# Substitutions in a minibinder against a Minwuia GNAT family N-acetyltransferase

The binder covers a long loop near the C-terminus of the target, a GNAT family N-acetyltransferase from Minwuia, along with the adjoining strand and the edge of a helix. It is an 87-residue minibinder that meets this surface with two helices.

Target sequence: MAETAVVRVAEGPSEIAVAKRFFLDYAASLDVDLCYQGFDQEMARFPGEYRPPKGALLLAWKGDEPVGVVGLRPHASGAAEMKRLYLTDTARGTGLGRRLAAAVVERARDLGYPGVVLDTLTSMTAAQGIYRKMGFREYLPAADGGHPDLLYFRLGF

Starting binder: SELSPEEREEEYIRRVRYLRRFRENAIERVARMLKEIKSEGELKELRKELRGYIESAIKKYGGGISLGLDVDEIVEEAKELVREEER

Predicted complex (target, then binder):
Amino acid sequence: MAETAVVRVAEGPSEIAVAKRFFLDYAASLDVDLCYQGFDQEMARFPGEYRPPKGALLLAWKGDEPVGVVGLRPHASGAAEMKRLYLTDTARGTGLGRRLAAAVVERARDLGYPGVVLDTLTSMTAAQGIYRKMGFREYLPAADGGHPDLLYFRLGF
Amino acid sequence: SELSPEEREEEYIRRVRYLRRFRENAIERVARMLKEIKSEGELKELRKELRGYIESAIKKYGGGISLGLDVDEIVEEAKELVREEER
């Protein structure tokens, strides 16, 4: 337990800058362009909606080294939206991804949201497995059928 | 102003093309959801959700054209897809 990572809300400009760097690393790690999700505008406004009172950025730390990020922001459905879950190579395979996702879920509950939604690529099977084990279930998105490359998950409180 | 006969035909074709792609995508999504369902209650909720999903798509993009978008047909095709994958 001595090397257990710490998950906490990002505070102050330097930690927000770390979170922004990880969001950019997340985008660079994908084989697809995030323009259809408005990612460029999201980065231009960063931290945007990922801040109090209705949003947050969470970082995972091994000592003083940041090793992961996840964002929480309001979703049009009224739920909280989990976005951009990312781990550095050295943090993968350690259960930390699930811990970050769980931290977002607990923060959404504490903020009074009725639940959490997320989308993920059909190719991200490991992440999908984590979400299903946490009790997320796939749902049918709004009328336009959503993006065909995405799966849409929700967890209700 | 009113659409020309050619513009009306183009709009109809566009709506038909959209709804066919919507149907194919819905079958795939429902097939994935069926693998997670463990009760008749969950199946009833899926059918209700699918009905609303279809109605919204027809209203927003179909212009009143339903093109045989049917809950029972989509669910049955999704079940068939799941069975084929399990072989």
């Amino acid at each position: 337990m001595a090397e257990t990572a710490v998950v906490r809300v990002a505070e102050g400009p330097s930690e927000i800058a770390v979170a922004k760097r990880f969001f950019l690393d997340y985008a660079a790690s994908l084989d697809v362009d995030l323009c259809y999700q408005g990612f460029d505008q999201e980065m231009a406004r960063f931290p945007g909606e990922y801040r109090p009172p209705k949003g947050a950025l969470l970082l995972a730390w091994k000592g003083d080294e940041p090793v992961g990020v996840v964002g929480l922001r309001p979703h049009a459905s009224g739920a909280a939206e989990m976005k951009r879950l990312y781990l550095t190579d050295t943090a993968r395979g350690t259960g930390l991804g699930r811990r970050l996702a769980a931290a977002v879920v607990e923060r959404a509950r504490d903020l009074g949201y009725p639940g959490v939604v997320l989308d993920t690529l059909t190719s991200m099977t490991a992440a999908q497995g984590i979400y299903r084990k946490m009790g997320f279930r796939e749902y049918l998105p709004a009328a336009d059928g959503g993006h065909p490359d995405l799966l849409y998950f929700r967890l209700g409180f | 102003s009113e659409l020309s006969p050619e513009e009306r035909e183009e709009e109809y074709i566009r709506r038909v093309r959209y709804l066919r792609r919507f149907r194919e995508n819905a079958i795939e999504r429902v097939a994935r959801m069926l693998k997670e369902i463990k009760s008749e209650g969950e199946l009833k909720e899926l059918r209700k959700e699918l009905r609303g999903y279809i109605e919204s798509a027809i209203k927003k993009y179909g212009g009143g054209i339903s093109l045989g978008l049917d809950v029972d047909e989509i669910v049955e095709e999704a079940k068939e897809l799941v069975r084929e994958e399990e072989r």

All structures and effects described here come from computational prediction and may not reflect real binding. Each round makes substitutions in the baseline, the best binder up to that point, and is compared with it.

## Phe22Tyr/Glu49Asp/Leu50Lys

The binder bearing Phe22Tyr/Glu49Asp/Leu50Lys is predicted to underperform the baseline by a wide margin. In the starting design, Phe22 of helix 1 rests on target Gly145. On helix 2, Glu49 and Leu50 contact target Leu140, and Glu49 forms a salt bridge with target Arg154. The variant cannot be placed reliably on the target. Putting a charged lysine against Leu140 may be costly, although the three effects cannot be separated.

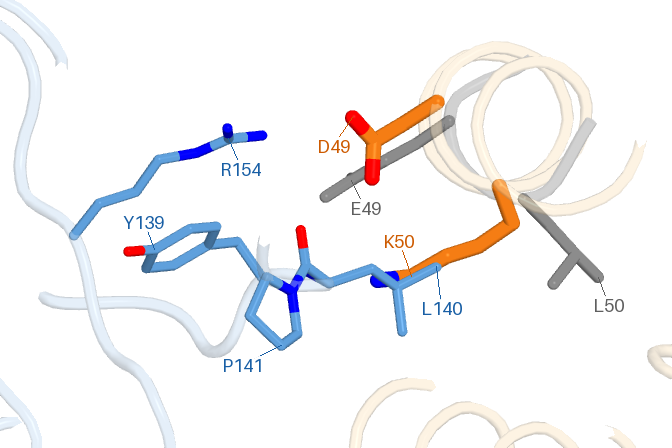
Glu49Asp and Leu50Lys near target Leu140 and Arg154, with the variant overlaid on the earlier pose; old side chains are gray, new ones orange and target residues blue. These views use one predicted model apiece and draw its polar contacts as dashes; the text follows the consensus of the predictions, so the two can differ.

## Tyr18Phe/Ala57Ser

For binding to the target, Tyr18Phe/Ala57Ser is predicted to be beneficial, and the variant becomes the baseline. The binder shifts on the surface. Position 18 in helix 1 trades a hydrogen bond to the backbone of target Ala143 for packing against target Pro148, whose ring suits an aromatic partner. In helix 2, Ala57 only grazes Ala143, whereas Ser57 hydrogen-bonds to the backbone of target Gly146. Binder Arg21 and Arg29 also gain contacts with Pro148, so the benefit may be spread across the new arrangement.

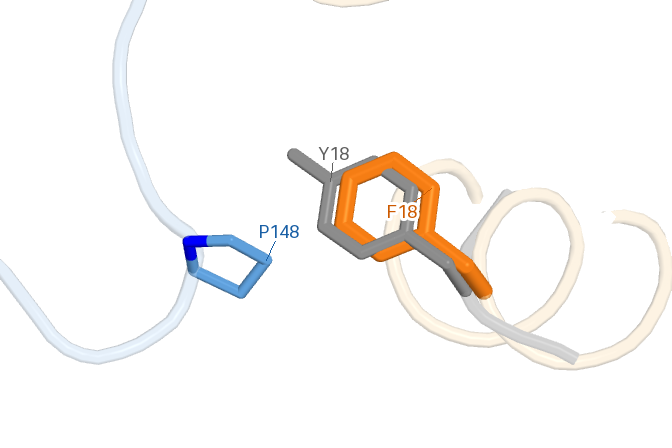
Tyr18Phe beside target Pro148, with the old binder overlaid on the new pose.

## Arg21Leu

The Arg21Leu variant has a predicted affinity about level with the baseline and is not retained. This helix 1 position loses its salt bridge to target Asp149 but still lies against Pro148. The charge pair therefore seems dispensable, perhaps because it competes with water.

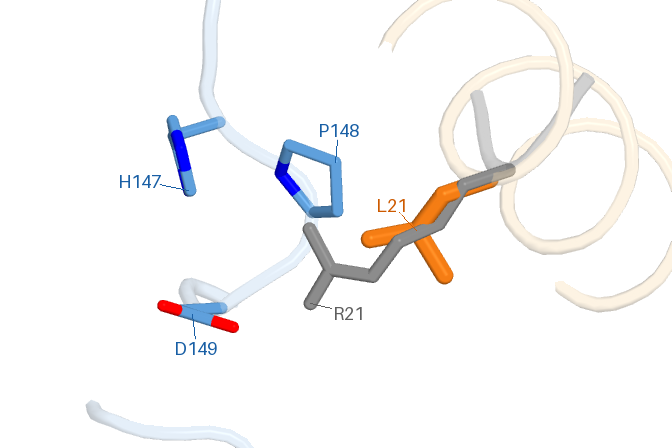
Arg21Leu with target His147, Pro148 and Asp149.

## Glu49Gln/Leu50Met/Ser56Ala

With Glu49Gln/Leu50Met/Ser56Ala in place, the binder is expected to fall short of the baseline. Met50 preserves the contact with target Leu140, but neutral Gln49 gives up the salt bridge to target Arg154. Further along helix 2, Ala56 lacks the serine's hydrogen bond to the backbone of target Ala142. Either polar loss could contribute.

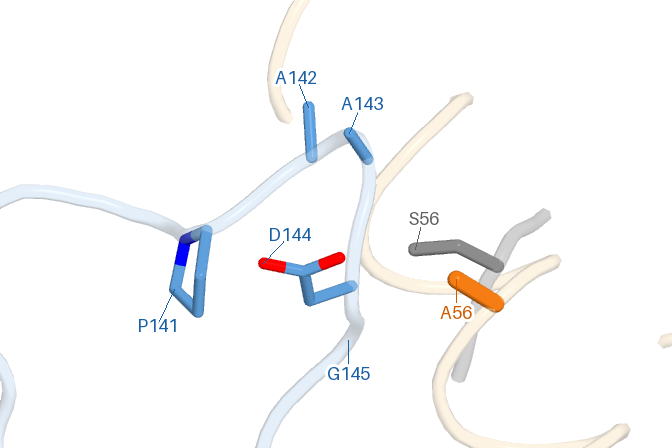
Ser56Ala beside target residues Pro141 to Gly145.

## Arg32Phe/Ile37Asn/Tyr61Phe

The binder bearing Arg32Phe/Ile37Asn/Tyr61Phe is predicted to do far worse than the baseline. Phe32 in helix 1 replaces a like-charge approach to target Arg132 with packing, but forfeits the salt bridge to target Glu138. Binder Arg29 takes over that bridge and loses its hydrogen bonds to the backbone of target Pro148 and Leu150, a plausible source of the penalty. Phe61 in helix 2 keeps its contacts with target Gly146 and His147 and adds target Tyr36, while loop position 37 has no lasting contact.

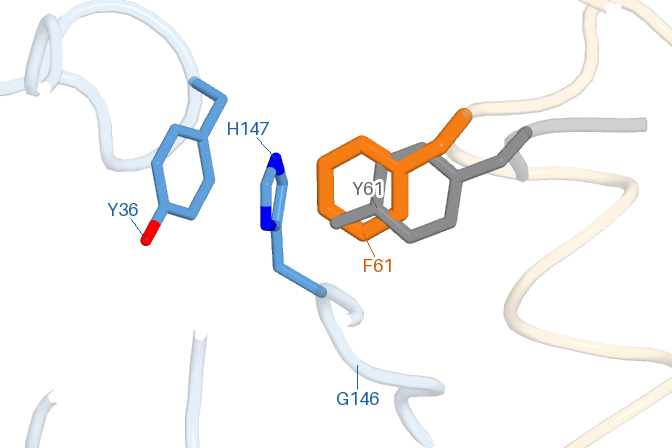
Tyr61Phe with target Tyr36, Gly146 and His147.

## Met33Glu

Met33Glu is predicted to be detrimental to binding. Met33 in helix 1 lies across target Glu138, Tyr139 and Leu140, which the glutamate hardly reaches. A carboxylate is probably ill suited to a site flanked by a leucine and another acid. The salt bridge from binder Glu49 to target Arg154 also disappears.

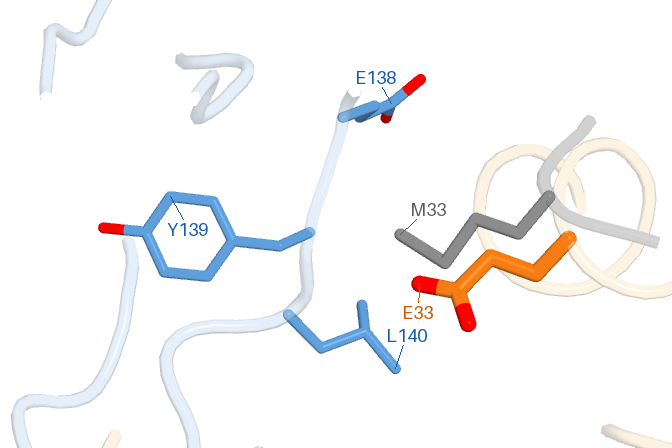
Met33Glu with target Glu138, Tyr139 and Leu140.

## Tyr53Phe

Computed affinity for the Tyr53Phe variant roughly matches the baseline, which stays unchanged. Both rings pack from helix 2 against target Leu140, Pro141, Gly145 and Gly146. The ring thus appears to do the work, with little help from the hydroxyl.

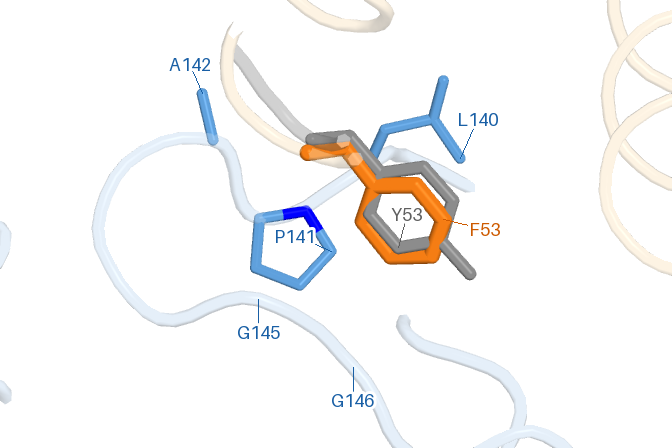
Tyr53Phe with target Leu140, Pro141, Ala142, Gly145 and Gly146.

## Arg29Met/Arg32Lys

With Arg29Met/Arg32Lys in place, predicted binding falls far below the baseline. No dependable binding arrangement emerges. Methionine cannot reproduce the hydrogen bonds from Arg29 in helix 1 to the backbone of target Pro148 and Leu150, whereas Lys32 retains the charge that pairs with target Glu138. Chemistry points to position 29, but this round does not isolate it.

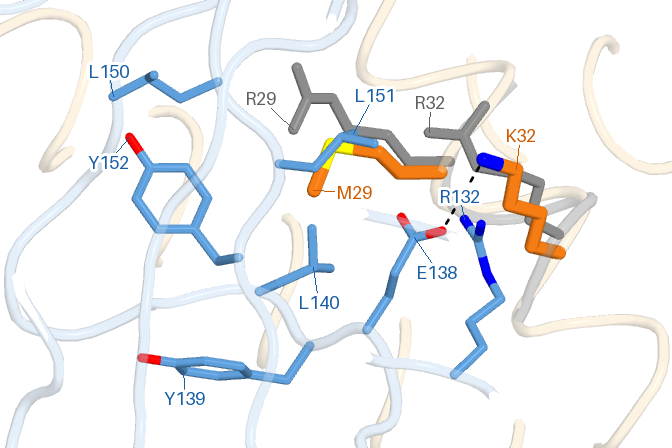
Arg29Met and Arg32Lys near target Arg132, Glu138, Leu140 and Leu150 to Tyr152.

## Phe22Pro/Met33Phe/Tyr53Glu

The binder bearing Phe22Pro/Met33Phe/Tyr53Glu is predicted to underperform the baseline severely. Its placement on the target is uncertain. Phe22 only brushes the target in the baseline, but proline there may distort helix 1. Phe33 puts a rigid ring where methionine fits against target Leu140, and Glu53 replaces the ring covering the target loop with a charge. Any of these could be responsible.

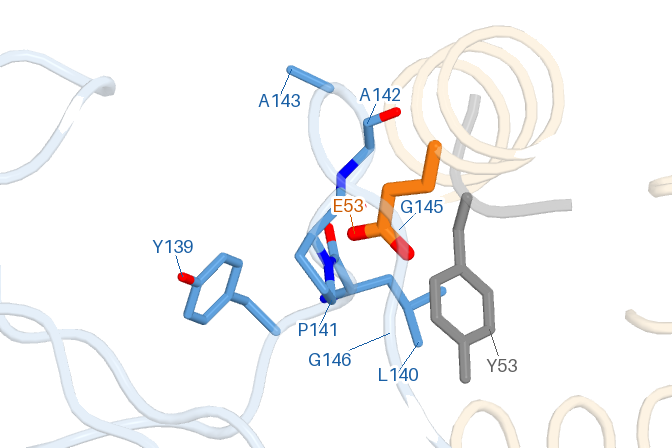
Tyr53Glu near target Leu140, Pro141, Gly145 and Gly146, with the variant overlaid on the earlier pose.

## Phe22Ile/Asn25His/Glu36Gln

For binding to the target, Phe22Ile/Asn25His/Glu36Gln is computed to be strongly detrimental. Locally, these helix 1 changes look harmless: Ile22 gains packing on target Pro148, His25 adds a hydrogen bond to its backbone, and position 36 remains at the fringe of target Arg137. Elsewhere, binder Met33 loses target Glu138 and Tyr139, and Ser57 cedes its bond with target Gly146 to Tyr61. The contacts do not readily explain so large a drop.

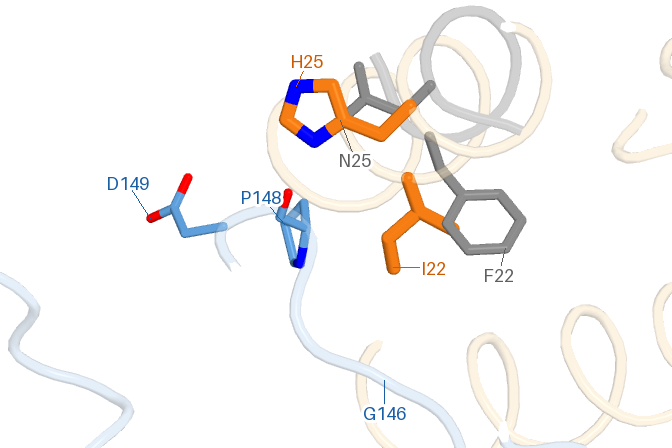
Asn25His and Phe22Ile with target Gly146, Pro148 and Asp149.

## Phe18Ile/Ser56Thr

The Phe18Ile/Ser56Thr variant has lower predicted affinity than the baseline. Thr56 keeps the hydrogen bond to the backbone of target Ala142 and adds packing on target Asp144 and Gly145. Ile18, however, scarcely reaches target Pro148, making the loss of the aromatic ring the likelier cause.

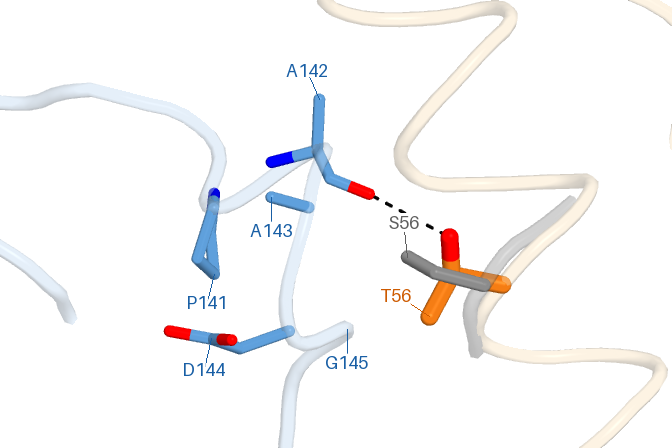
Ser56Thr beside target residues Pro141 to Gly145.

## Met33Leu

With Met33Leu in place, the binder is predicted to outbind the baseline, and the substitution is carried forward. Leu33 packs against target Glu138 and Leu140 but no longer against Tyr139. The gain may come from a less flexible hydrophobic side chain that fits Leu140 and is well suited to a helix.

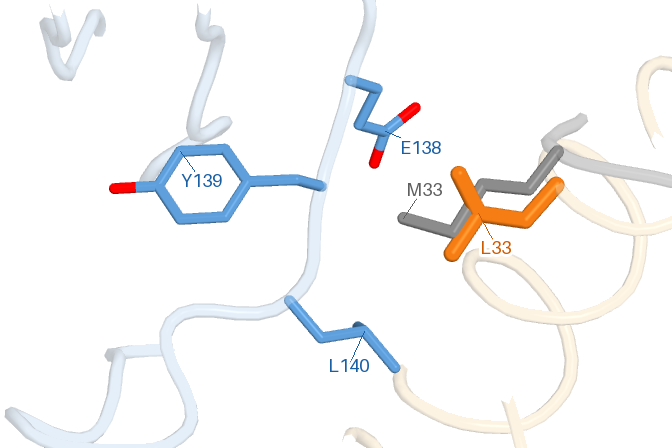
Met33Leu with target Glu138, Tyr139 and Leu140.

## Asn25Ala/Lys59Arg/Ile65Lys

The binder bearing Asn25Ala/Lys59Arg/Ile65Lys is predicted to outperform the baseline and replaces it. Ala25 stays against target Pro148, though without the backbone hydrogen bond that Asn25 makes in the preceding design. Binder Arg29 moves its packing from target Leu140 to Pro148 and Leu151, possibly because alanine leaves more room. Positions 59 in helix 2 and 65 in a loop make no persistent target contact, but indirect contributions cannot be excluded.

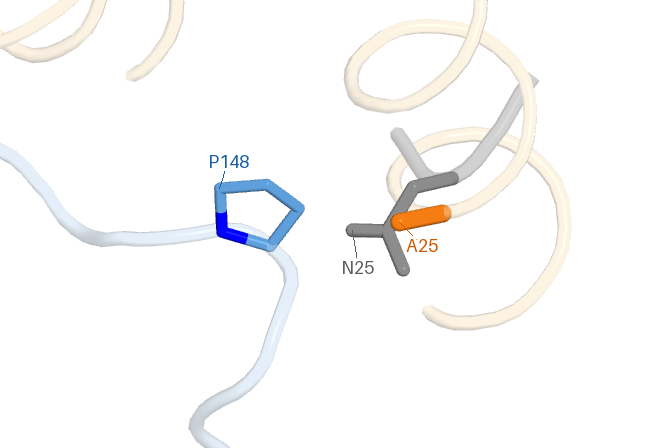
Asn25Ala beside target Pro148.

## Phe18Tyr/Ala25Phe/Lys44Glu

Phe18Tyr/Ala25Phe/Lys44Glu is expected to be detrimental to binding. Both new rings touch target Pro148, and position 44 in helix 2 stays off the interface. Binder Arg29 loses its packing on Pro148, however, and Ser57 loses its hydrogen bond to target Gly146. Added bulk around the proline may unsettle these neighbors.

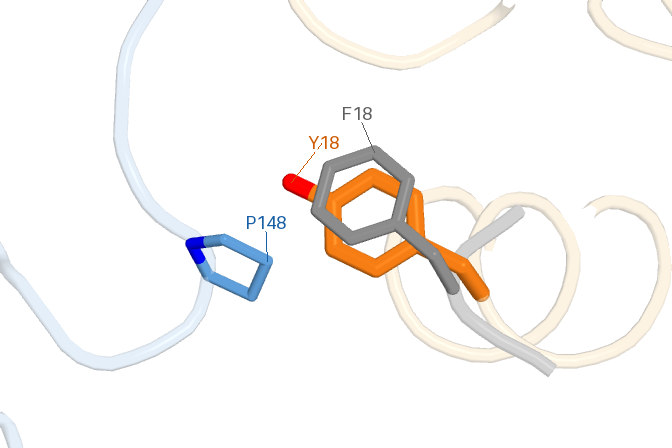
Phe18Tyr beside target Pro148.

## Glu2Ala/Arg17Glu/Gly62Ala

Predicted affinity for Glu2Ala/Arg17Glu/Gly62Ala is about the same as the baseline, which is kept. The positions lie in the N-terminal loop, helix 1 and helix 2, respectively. None holds a steady contact with the target before or after, consistent with the lack of effect.

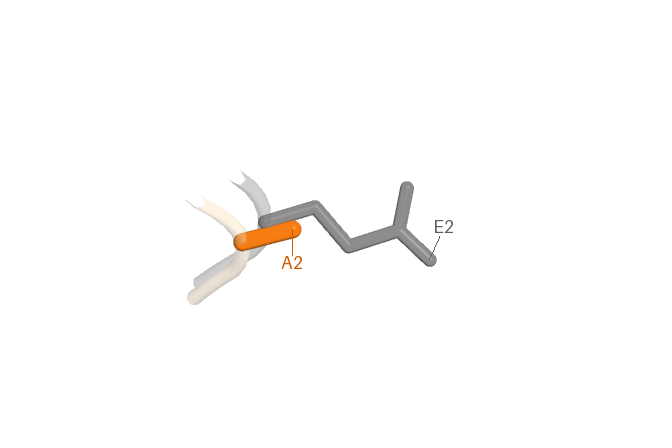
Glu2Ala, with the old binder overlaid on the new pose and no target residue near enough to draw.

## Arg29Leu

With Arg29Leu in place, the binder is predicted to fall far short of the baseline. Arg29 hydrogen-bonds to the backbone of target His147, Pro148 and Leu150, while leucine merely packs against target Glu138 and Leu140. This single substitution indicates that hydrophobic contact cannot replace the guanidinium group's bonds to backbone carbonyls, in agreement with the earlier Met29 variant.

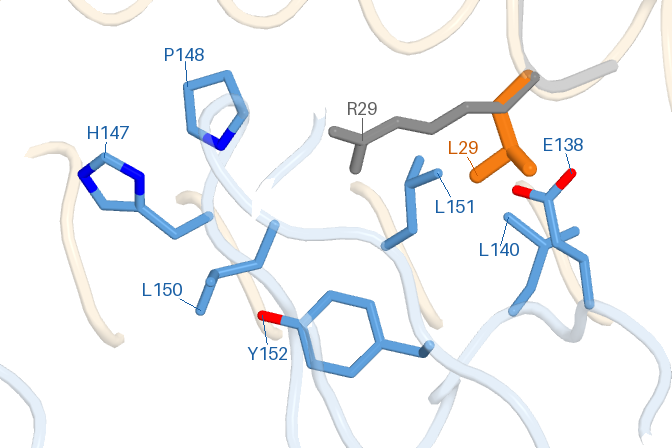
Arg29Leu with target Glu138, Leu140, His147, Pro148 and Leu150 to Tyr152.

## Ala25Ser/Leu33Glu/Gly52Lys

The binder bearing Ala25Ser/Leu33Glu/Gly52Lys is predicted to underperform the baseline. Ser25 maintains contact with target Pro148, and Lys52 in helix 2 gains packing on target Ala142. Glu33 largely loses hold of target Leu140 and is the probable liability, since glutamate here is also unfavorable on its own.

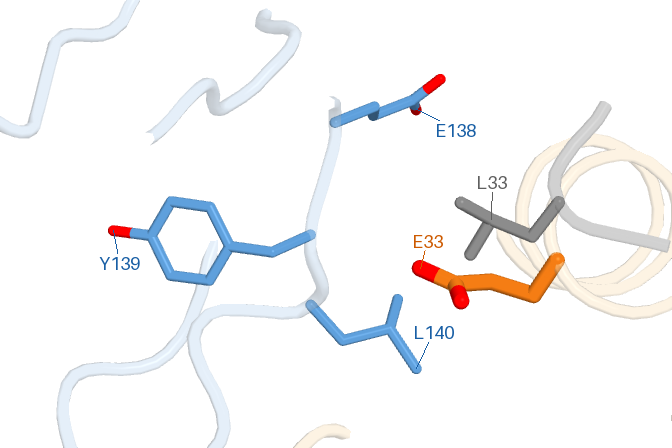
Leu33Glu with target Glu138, Tyr139 and Leu140.

## Final design and interface preferences

The best design carries Tyr18Phe/Asn25Ala/Met33Leu/Ala57Ser/Lys59Arg/Ile65Lys. It is predicted to bind far better than the starting design, with a confidently modelled interface.

Final binder: SELSPEEREEEYIRRVRFLRRFREAAIERVARLLKEIKSEGELKELRKELRGYIESSIRKYGGGKSLGLDVDEIVEEAKELVREEER

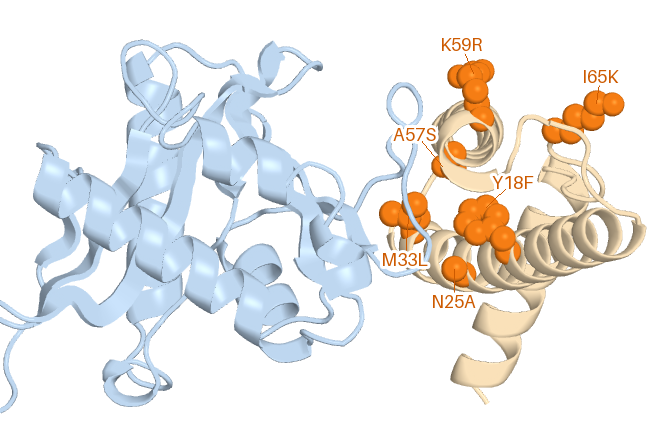
The final complex, with the target pale blue, the binder pale orange and side chains that differ from the start as orange spheres.

The predictions favor a binder that hydrogen-bonds to the backbone of the target loop while covering its nonpolar side chains. The clearest requirement is binder Arg29, which engages target His147, Pro148 and Leu150. Against target Leu140, leucine is the preferred residue tested at binder position 33, supported by Leu50 and an aromatic ring, tyrosine or phenylalanine, at 53.

Evidence from combined substitutions is less direct. It favors binder Phe18, Phe22 and a small Ala25 around target Pro148, Ser56 and Ser57 along the loop backbone, and Arg32 opposite target Glu138. The salt bridge from binder position 21 appears optional. The changes to avoid are a nonpolar residue at 29 and an acid at 33, and probably also charges at 50 or 53, bulk at 25 and proline within helix 1.